# Nanobody substitutions against a DUF4406 domain-containing protein

Target, a DUF4406 domain-containing protein from Bacteroidia: MIIYLSGITPDTDLKEIDRLKSHIMELGYTIFNPEDKSFNQLSWAENLQNRLGFLSSSNAIYMLPNWRDSIMARIELTAAMSDKIPACFSLEDINKLITTLDG

Starting nanobody, numbered sequentially along its chain: QVQLQESGGGLVQAGGSLRLSCAASGSISDDYDMGWYRQAPGKLRELVAAIFMGTHKVYADSVKGRFTISRDNAKNTVYLQMNSLKAEDTAVYYCNAVDFGEGYFKSYWGQGTQVTVSS

This is the structural model for those sequences.
């Protein structure tokens, strides 16, 4: 299972990201951070297209708390809904999703 | 419930212009985004232009400098002015509105309007 991380902003708490990654890895699943795949020479629109490609291969999207302030996150959530990719807004949503898939 | 009414598509020769309109009716919050996507046969739907958080405009690279998005807030209507049209702009154009109101998130799509650019 790949969980796509959405809503990274300059104000994002990196310790919260690390806790999220640790939780998901303990369950044996993968978290995907699209910022690890951004390319500096590409335009914003080209990077968006690449990110949507990675999202389409993911099993869930996790929306970080500041996602409403991120144009990229708003587009990613819209795409996830169109592709029927489950959206999670908290660790509890992740636990429910993972528990449902393991059951 | 939100309904989207698209208009302004059609057949146009290369180098020509079209203006698309999309009016939103029904209950929509103050926190919504509107824009245009397009889909050509055999291709994935792609973002063309949108207005986010009331004022922030984004465009696909392929349309920058040729297309202009604008919004009439009093009418809840978004417009796409398409100039210098090319054959590769041929697609069905879909209006999208995404309501980010408190307590919910909902995406609405128009039925699409065909734009055909002939040589």
């Amino acid at each position: 299972m790949i969980i796509y991380l959405s809503g990274i902003t300059p104000d994002t708490d990196l310790k919260e990201i690390d806790r999220l990654k640790s939780h998901i890895m303990e369950l044996g699943y993968t978290i995907f951070n699209p910022e690890d795949k951004s390319f500096n020479q590409l335009s914003w629109a080209e990077n968006l297209q690449n990110r949507l490609g990675f999202l389409s291969s993911s099993n869930a999207i996790y929306m970080l708390p500041n996602w409403r302030d991120s144009i990229m996150a708003r587009i990613e959530l819209t795409a996830a809904m169109s592709d029927k990719i489950p959206a999670c807004f908290s660790l509890e949503d992740i636990n429910k999703l993972i528990t449902t898939l393991d059951g | 419930q939100v309904q989207l009414q698209e208009s302004g598509g059609g057949l146009v020769q290369a180098g020509g212009s079209l203006r698309l309109s999309c009016a939103a009716s029904g209950s929509i919050s103050d926190d919504y985004d509107m824009g245009w996507y397009r889909q050509a046969p055999g291709k994935l739907r792609e973002l063309v232009a949108a207005i986010f958080m009331g004022t922030h405009k984004v465009y696909a690279d392929s349309v920058k400098g040729r297309f202009t998005i604008s919004r009439d807030n009093a009418k809840n209507t978004v417009y796409l002015q398409m100039n210098s049209l090319k054959a590769e702009d041929t697609a069905v154009y879909y209006c999208n509105a995404v309501d980010f109101g408190e307590g919910y998130f909902k995406s609405y799509w128009g039925q699409g309007t065909q734009v055909t650019v002939s040589s």

All structures and binding effects here are computed estimates that only experiments could confirm.

## 1. Asp33Leu/Ser107Ala

Predicted affinity after Asp33Leu/Ser107Ala stood below that of the incumbent, the best design so far and here the starting nanobody. The binder's Asp33, in CDR1, had formed a salt bridge with target Arg74, while Ser107, in CDR3, only grazed target Thr78 and Met81. The candidate could not be placed reliably. Leucine cannot pair with a charge, a plausible cause, though both substitutions came together.

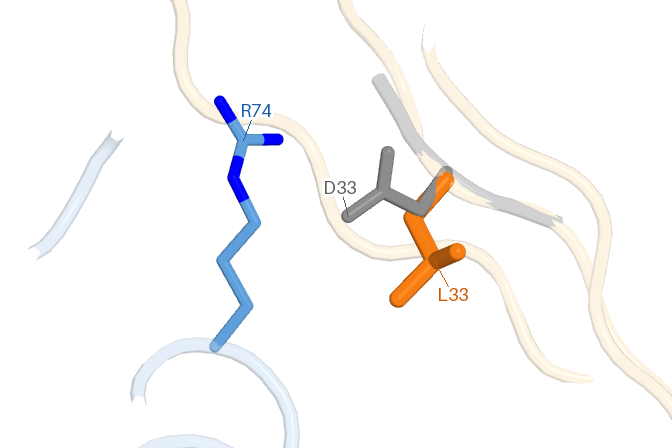
Asp33Leu laid onto the earlier design's pose beside Arg74, with the old side chain gray, the new one orange and target residues blue. In every panel, a dashed line is a polar contact in that particular model; some don't hold up in repeat predictions, and the text doesn't count them.

## 2. Asp33Glu

Under Asp33Glu, interaction with the target was predicted to be disfavoured. Glutamate kept the charge that had paired with target Arg74, yet the binding geometry became uncertain. Charge alone was apparently insufficient, and aspartate's shorter reach may matter.

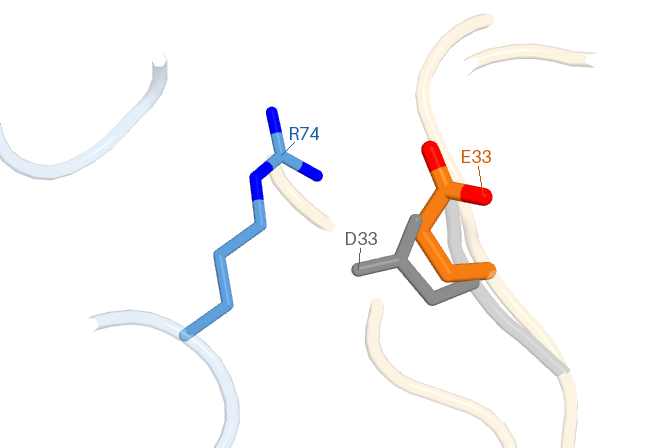
Asp33Glu laid onto the earlier design's pose, with target Arg74.

## 3. Asp33Asn/Phe105Thr

The Asp33Asn/Phe105Thr candidate's affinity was estimated to be lower than the incumbent's. Asparagine removed the charge facing target Arg74, and threonine replaced a CDR3 ring that had rested against target Leu77 and Met81. No dependable pose emerged, and either change could have contributed.

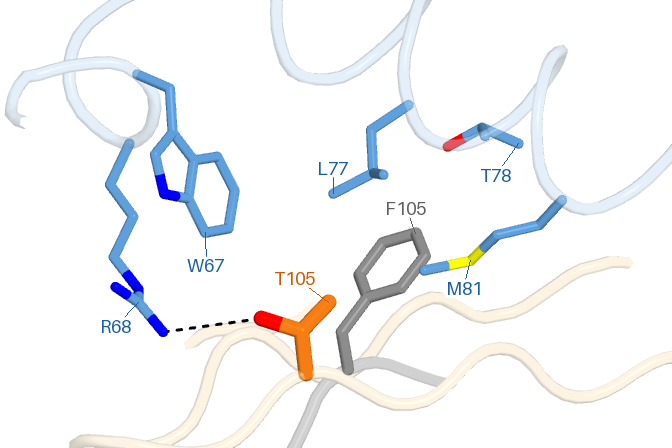
Phe105Thr with target Trp67, Arg68, Leu77, Thr78 and Met81.

## 4. Ser107Gly

With Ser107Gly in place, the target was modelled as engaged about as well as by the incumbent. Serine's faint contact with target Thr78 and Met81 shrank to Met81 alone, and the binder's Phe52 picked up target Arg74. The serine side chain seemed to contribute little.

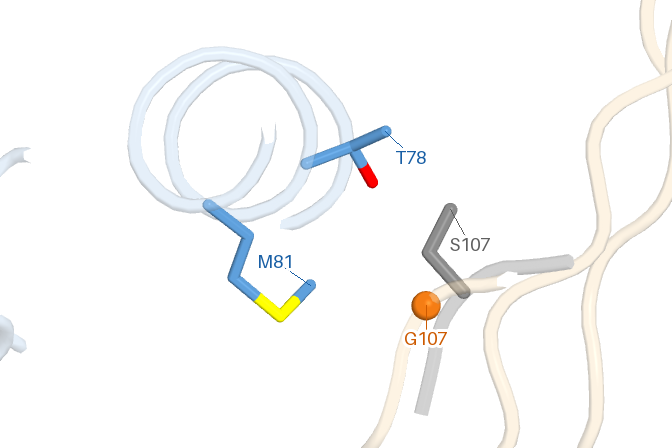
Ser107Gly with target Thr78 and Met81.

## 5. Asn96Tyr/Phe100Tyr

Computed affinity after Asn96Tyr/Phe100Tyr stood level with the incumbent's. In CDR3, Tyr96 packed against target Thr78, which asparagine had only brushed. Tyr100 kept phenylalanine's contacts with target Trp67 and Arg74 but lost its backbone hydrogen bond to Arg68. The binder's Tyr37 and Phe52 also reached target Thr78 and Arg74, respectively, so gains and losses may have cancelled.

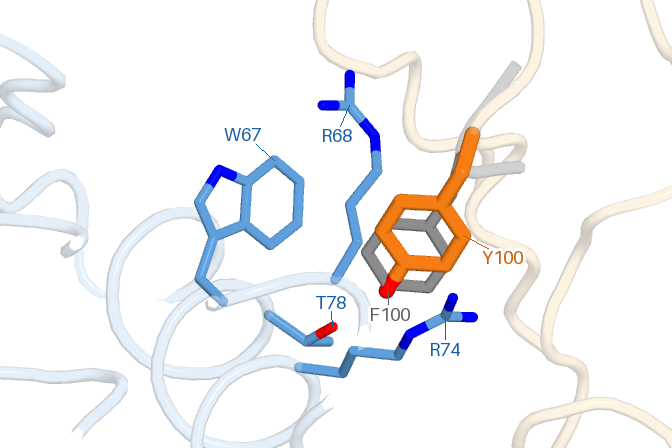
Phe100Tyr with target Trp67, Arg68, Arg74 and Thr78.

## 6. His56Trp/Phe105Ile

Under His56Trp/Phe105Ile, interaction with the target was expected to be essentially unaffected. Trp56, in CDR2, lay against target Ile71 as histidine had. Ile105 kept target Leu77 and Met81 and added Trp67 and Phe89. An aliphatic side chain could apparently occupy this hydrophobic patch, though the pair brought no net gain.

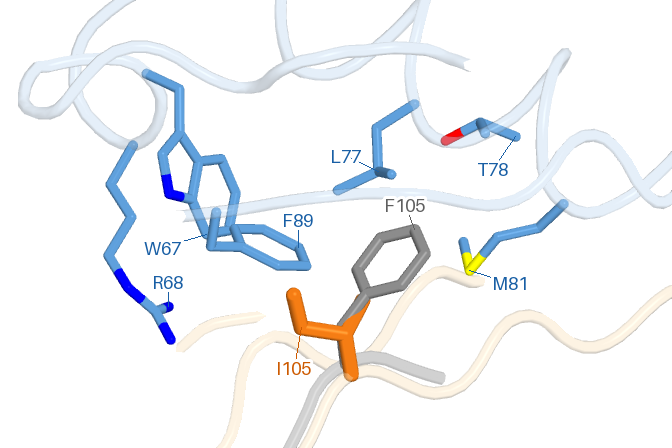
Phe105Ile with target Trp67, Arg68, Leu77, Thr78, Met81 and Phe89.

## 7. Phe105Trp

The Phe105Trp candidate's affinity was estimated to be close to the incumbent's. The larger ring extended from target Leu77 and Met81 to Trp67 and Phe89, and the binder's Ser107 settled against Met81. Covering more of this patch was not enough by itself.

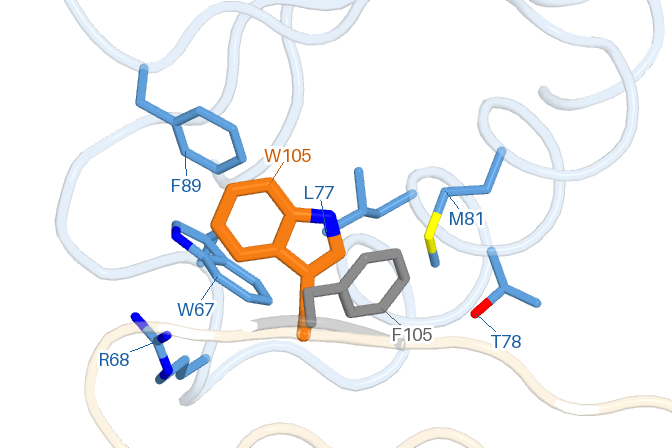
Phe105Trp with target Trp67, Arg68, Leu77, Thr78, Met81 and Phe89.

## 8. Gly54Glu

With Gly54Glu in place, predicted engagement matched the incumbent's. Neither residue at this CDR2 position made lasting contact with the target, so the new charge had no evident partner. The binder's Phe52 and Ser107 gained packing against target Arg74 and Met81, respectively, without apparent benefit.

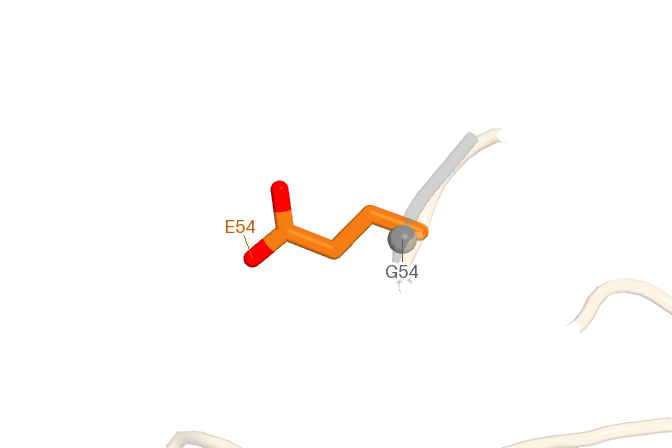
Gly54Glu, with no target residue close enough to draw.

## 9. Val58Trp

Predicted affinity after Val58Trp stood level with the incumbent's. Both side chains at this CDR2 position lay against target Trp44. In the framework, Leu47 gained contact with target Ile75, and Asp61 no longer sat near the like-charged target Glu46. Both shifts looked helpful, and the contacts do not explain why nothing was gained.

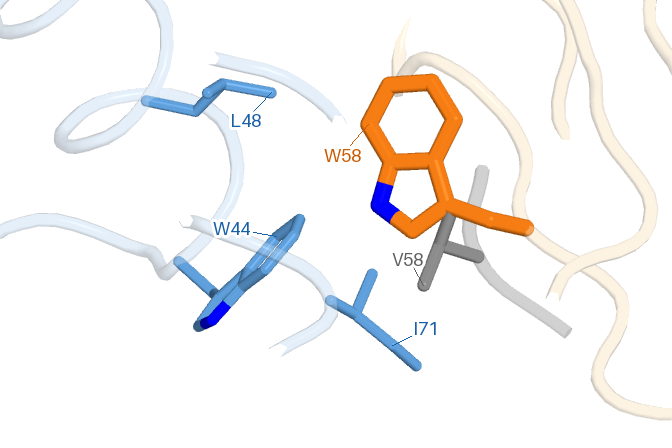
Val58Trp with target Trp44, Leu48 and Ile71.

## 10. Gly101Leu/Ser107Ala

Under Gly101Leu/Ser107Ala, the computed interaction was little affected. In CDR3, Gly101 had skimmed target Arg68, whereas Leu101 hydrogen-bonded to it through the backbone, which needs no particular side chain. Ala107 packed against target Met81. Its tolerance here pointed to Asp33Leu as the likelier problem in the first candidate.

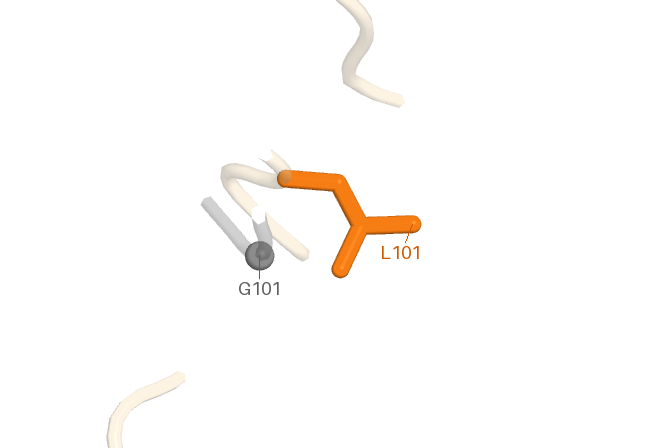
Gly101Leu, with no target residue near enough to show.

## 11. Phe52Ile/Met53Gly

The Phe52Ile/Met53Gly candidate's affinity was estimated to be higher than the incumbent's, and it became the new incumbent. In CDR2, Ile52 kept phenylalanine's contacts with target Ile71 and Ile75 and added Arg74. Gly53 gave up methionine's packing against target Asp69, Ile71 and Arg74, retaining only a light touch on Arg74.

The binder's Phe100 also gained target Leu77 and Met81. A slimmer CDR2 may have let the nanobody sit better against this helix, but neither substitution was tested alone.

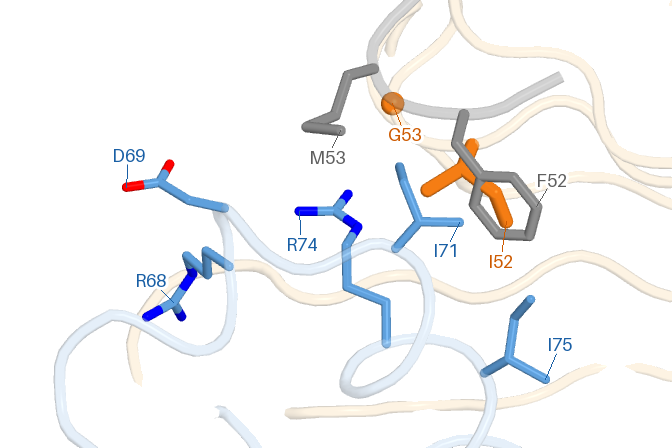
Phe52Ile/Met53Gly with target Arg68, Asp69, Ile71, Arg74 and Ile75.

## 12. His56Arg

With His56Arg in place, the target was modelled as engaged about as well as by the new incumbent. Arginine lay against target Ile71 as histidine had, and the binder's Val58 reached Ile71 too. Histidine, tryptophan and arginine all made this contact, suggesting little preference for a particular chemistry.

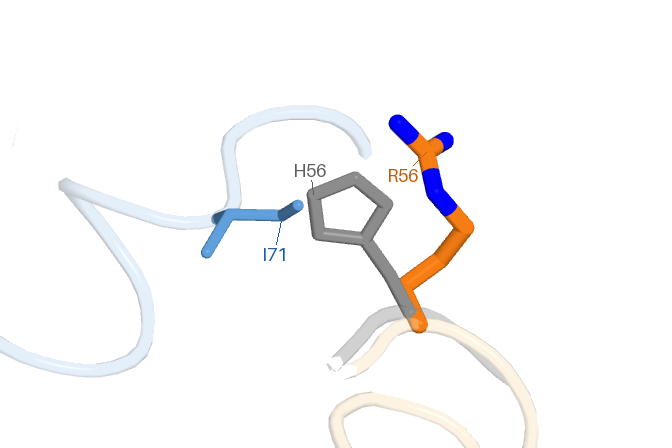
His56Arg with target Ile71.

## 13. Gly101Tyr

Predicted affinity after Gly101Tyr stood below the incumbent's. Glycine's light contact with target Arg68 disappeared, and tyrosine found no steady partner. The loop may need its backbone near Arg68, an arrangement leucine had preserved in the earlier background and tyrosine did not.

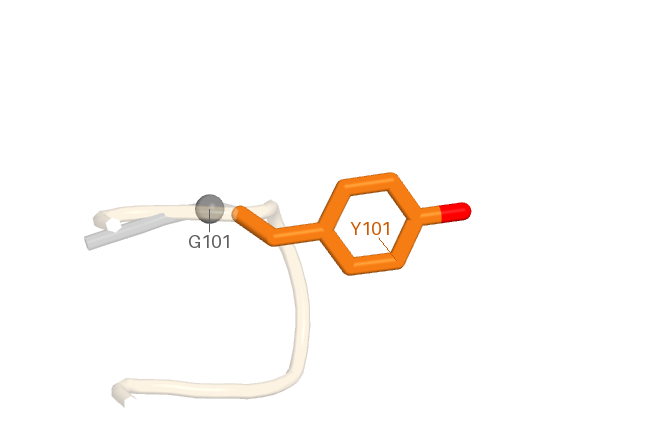
Gly101Tyr, with no target residue within drawing range.

## 14. Val58Ile/Gly101Asp

Under Val58Ile/Gly101Asp, interaction was predicted to be strongly disfavoured. Ile58 kept target Trp44 and added Ile75. Asp101 lost glycine's contact with target Arg68 despite the complementary charge, and the binder's Phe100 lost target Met81. A disturbed CDR3 seemed the likelier cause, given the tyrosine result, though Val58Ile was not separately tested.

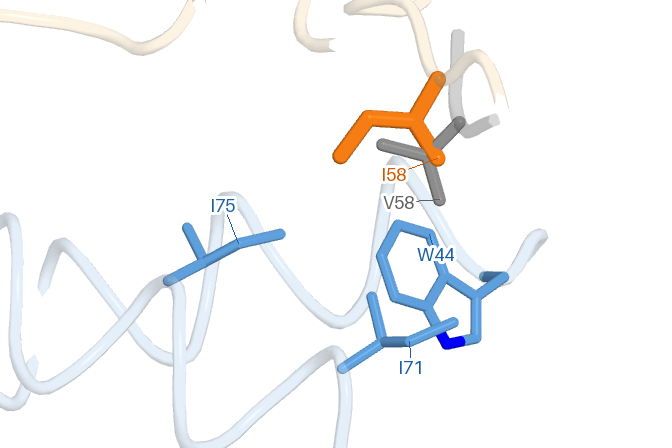
Val58Ile with target Trp44, Ile71 and Ile75.

## 15. Phe105His

The Phe105His candidate's affinity was estimated to be higher than the incumbent's, and the substitution was carried forward. In this background, Phe105 had packed against target Trp67, Leu77 and Phe89; histidine kept the latter two and exchanged Trp67 for Met81. A smaller, more polar ring may suit this patch, but the contacts alone do not account for the gain.

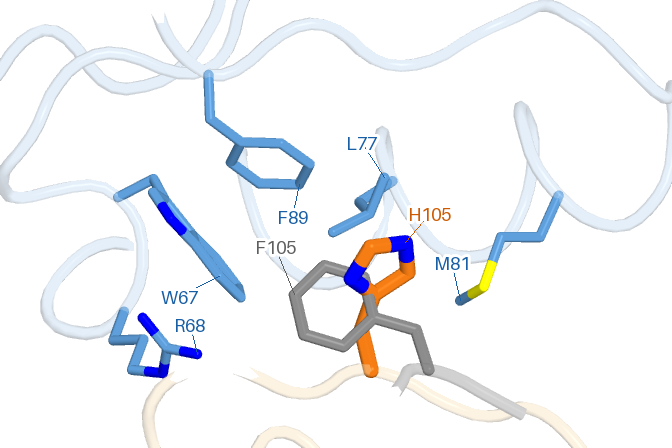
Phe105His with target Trp67, Arg68, Leu77, Met81 and Phe89.

## 16. Tyr104Asp/Ser107Val

With Tyr104Asp/Ser107Val in place, the target was modelled as engaged better than by the incumbent, and both substitutions were kept. In CDR3, Tyr104 had grazed target Arg68, while Asp104 had no stable contact. Val107 added target Thr78 to serine's packing against Met81, as suits a branched, nonpolar side chain.

The binder's His105 gained target Trp67 and a hydrogen bond to Arg68, and framework Trp109 hydrogen-bonded to target Ser82, although Phe100 lost Met81. The benefit may have come from this wider adjustment and cannot be assigned to either substitution.

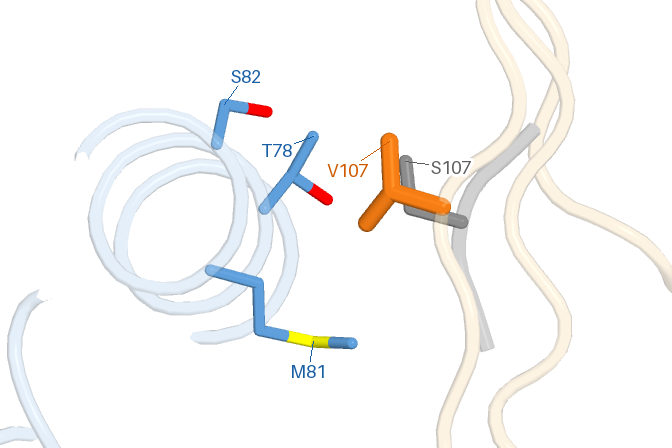
Ser107Val with target Thr78, Met81 and Ser82.

## 17. Lys106Arg

Computed affinity after Lys106Arg stood level with the incumbent's. Both residues at this CDR3 position merely brushed target Met81, so exchanging one positive side chain for another changed little.

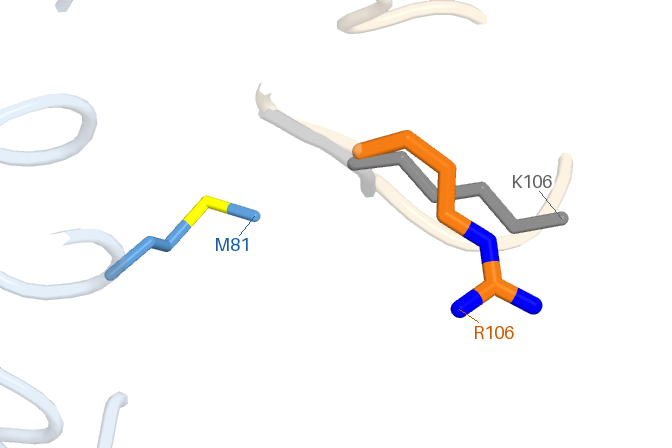
Lys106Arg with target Met81.

## 18. Asp33Glu/Val98Pro

Under Asp33Glu/Val98Pro, interaction was predicted to be strongly disfavoured. Glu33 retained the salt bridge to target Arg74, but Pro98, in CDR3, kept little of valine's packing against target Thr78. Proline also restricts the backbone and may have distorted the loop. Glutamate had already fared worse alone, however, so both could have contributed.

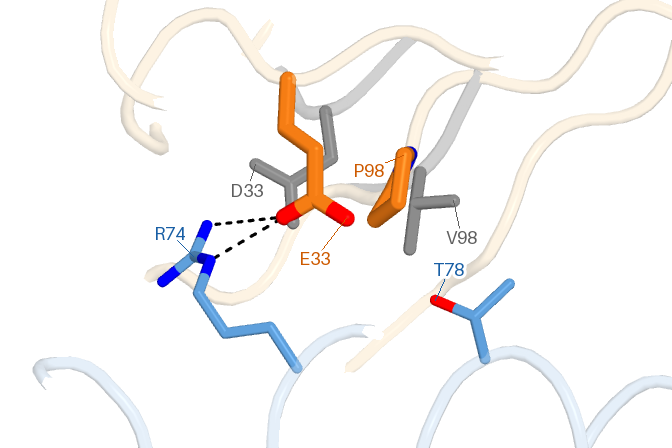
Asp33Glu/Val98Pro with target Arg74 and Thr78.

## The resulting design

The best design overall was candidate 16, carrying Phe52Ile/Met53Gly/Tyr104Asp/Phe105His/Ser107Val. Its predicted binding was far better than the starting nanobody's, and its interface was modelled with confidence.

Final sequence: QVQLQESGGGLVQAGGSLRLSCAASGSISDDYDMGWYRQAPGKLRELVAAIIGGTHKVYADSVKGRFTISRDNAKNTVYLQMNSLKAEDTAVYYCNAVDFGEGDHKVYWGQGTQVTVSS

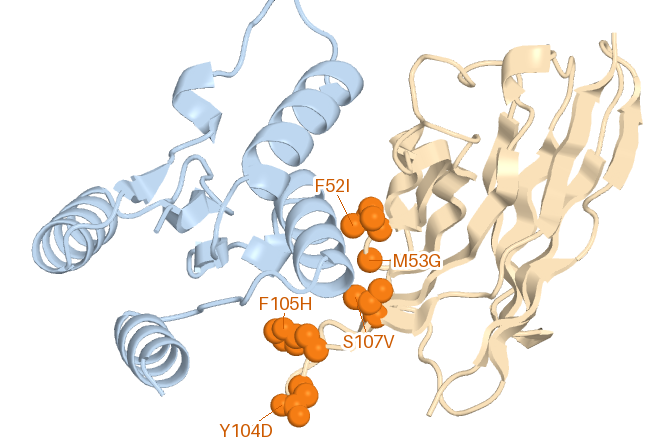
The whole final complex, with the target pale blue, the binder pale orange and side chains that differ from the start as orange spheres.

## What this target wants from a binder

The predictions favoured a short acidic side chain, Asp33, opposite target Arg74, surrounded by nonpolar packing along the same helix. The binder's Ile52 met target Ile71, Arg74 and Ile75, with glycine beside it at 53. Val98 and Val107 covered target Thr78, with Val107 also reaching Met81, while the Phe100 ring lay against target Trp67, Arg74 and Leu77.

At binder position 105, they favoured histidine, which in the final model packed against target Trp67, Met81 and Phe89 and hydrogen-bonded to Arg68. The backbone of binder residues 100 and 101 also bonded to Arg68. The framework contributed too: Arg45 formed a salt bridge with target Asp83, and Asp61 and Trp109 hydrogen-bonded to target Ser43 and Ser82, respectively. Binder positions 56 and 58, facing target Ile71 and Trp44, tolerated larger side chains without predicted gain.

The predictions argued against replacing Asp33, even with glutamate, and against tyrosine at 101. Aspartate at 101 and proline at 98 were also suspect, though each was tried only in a pair. Added bulk alone brought no computed advantage; compact side chains that left the Arg74 salt bridge and the Arg68 contacts intact fared best.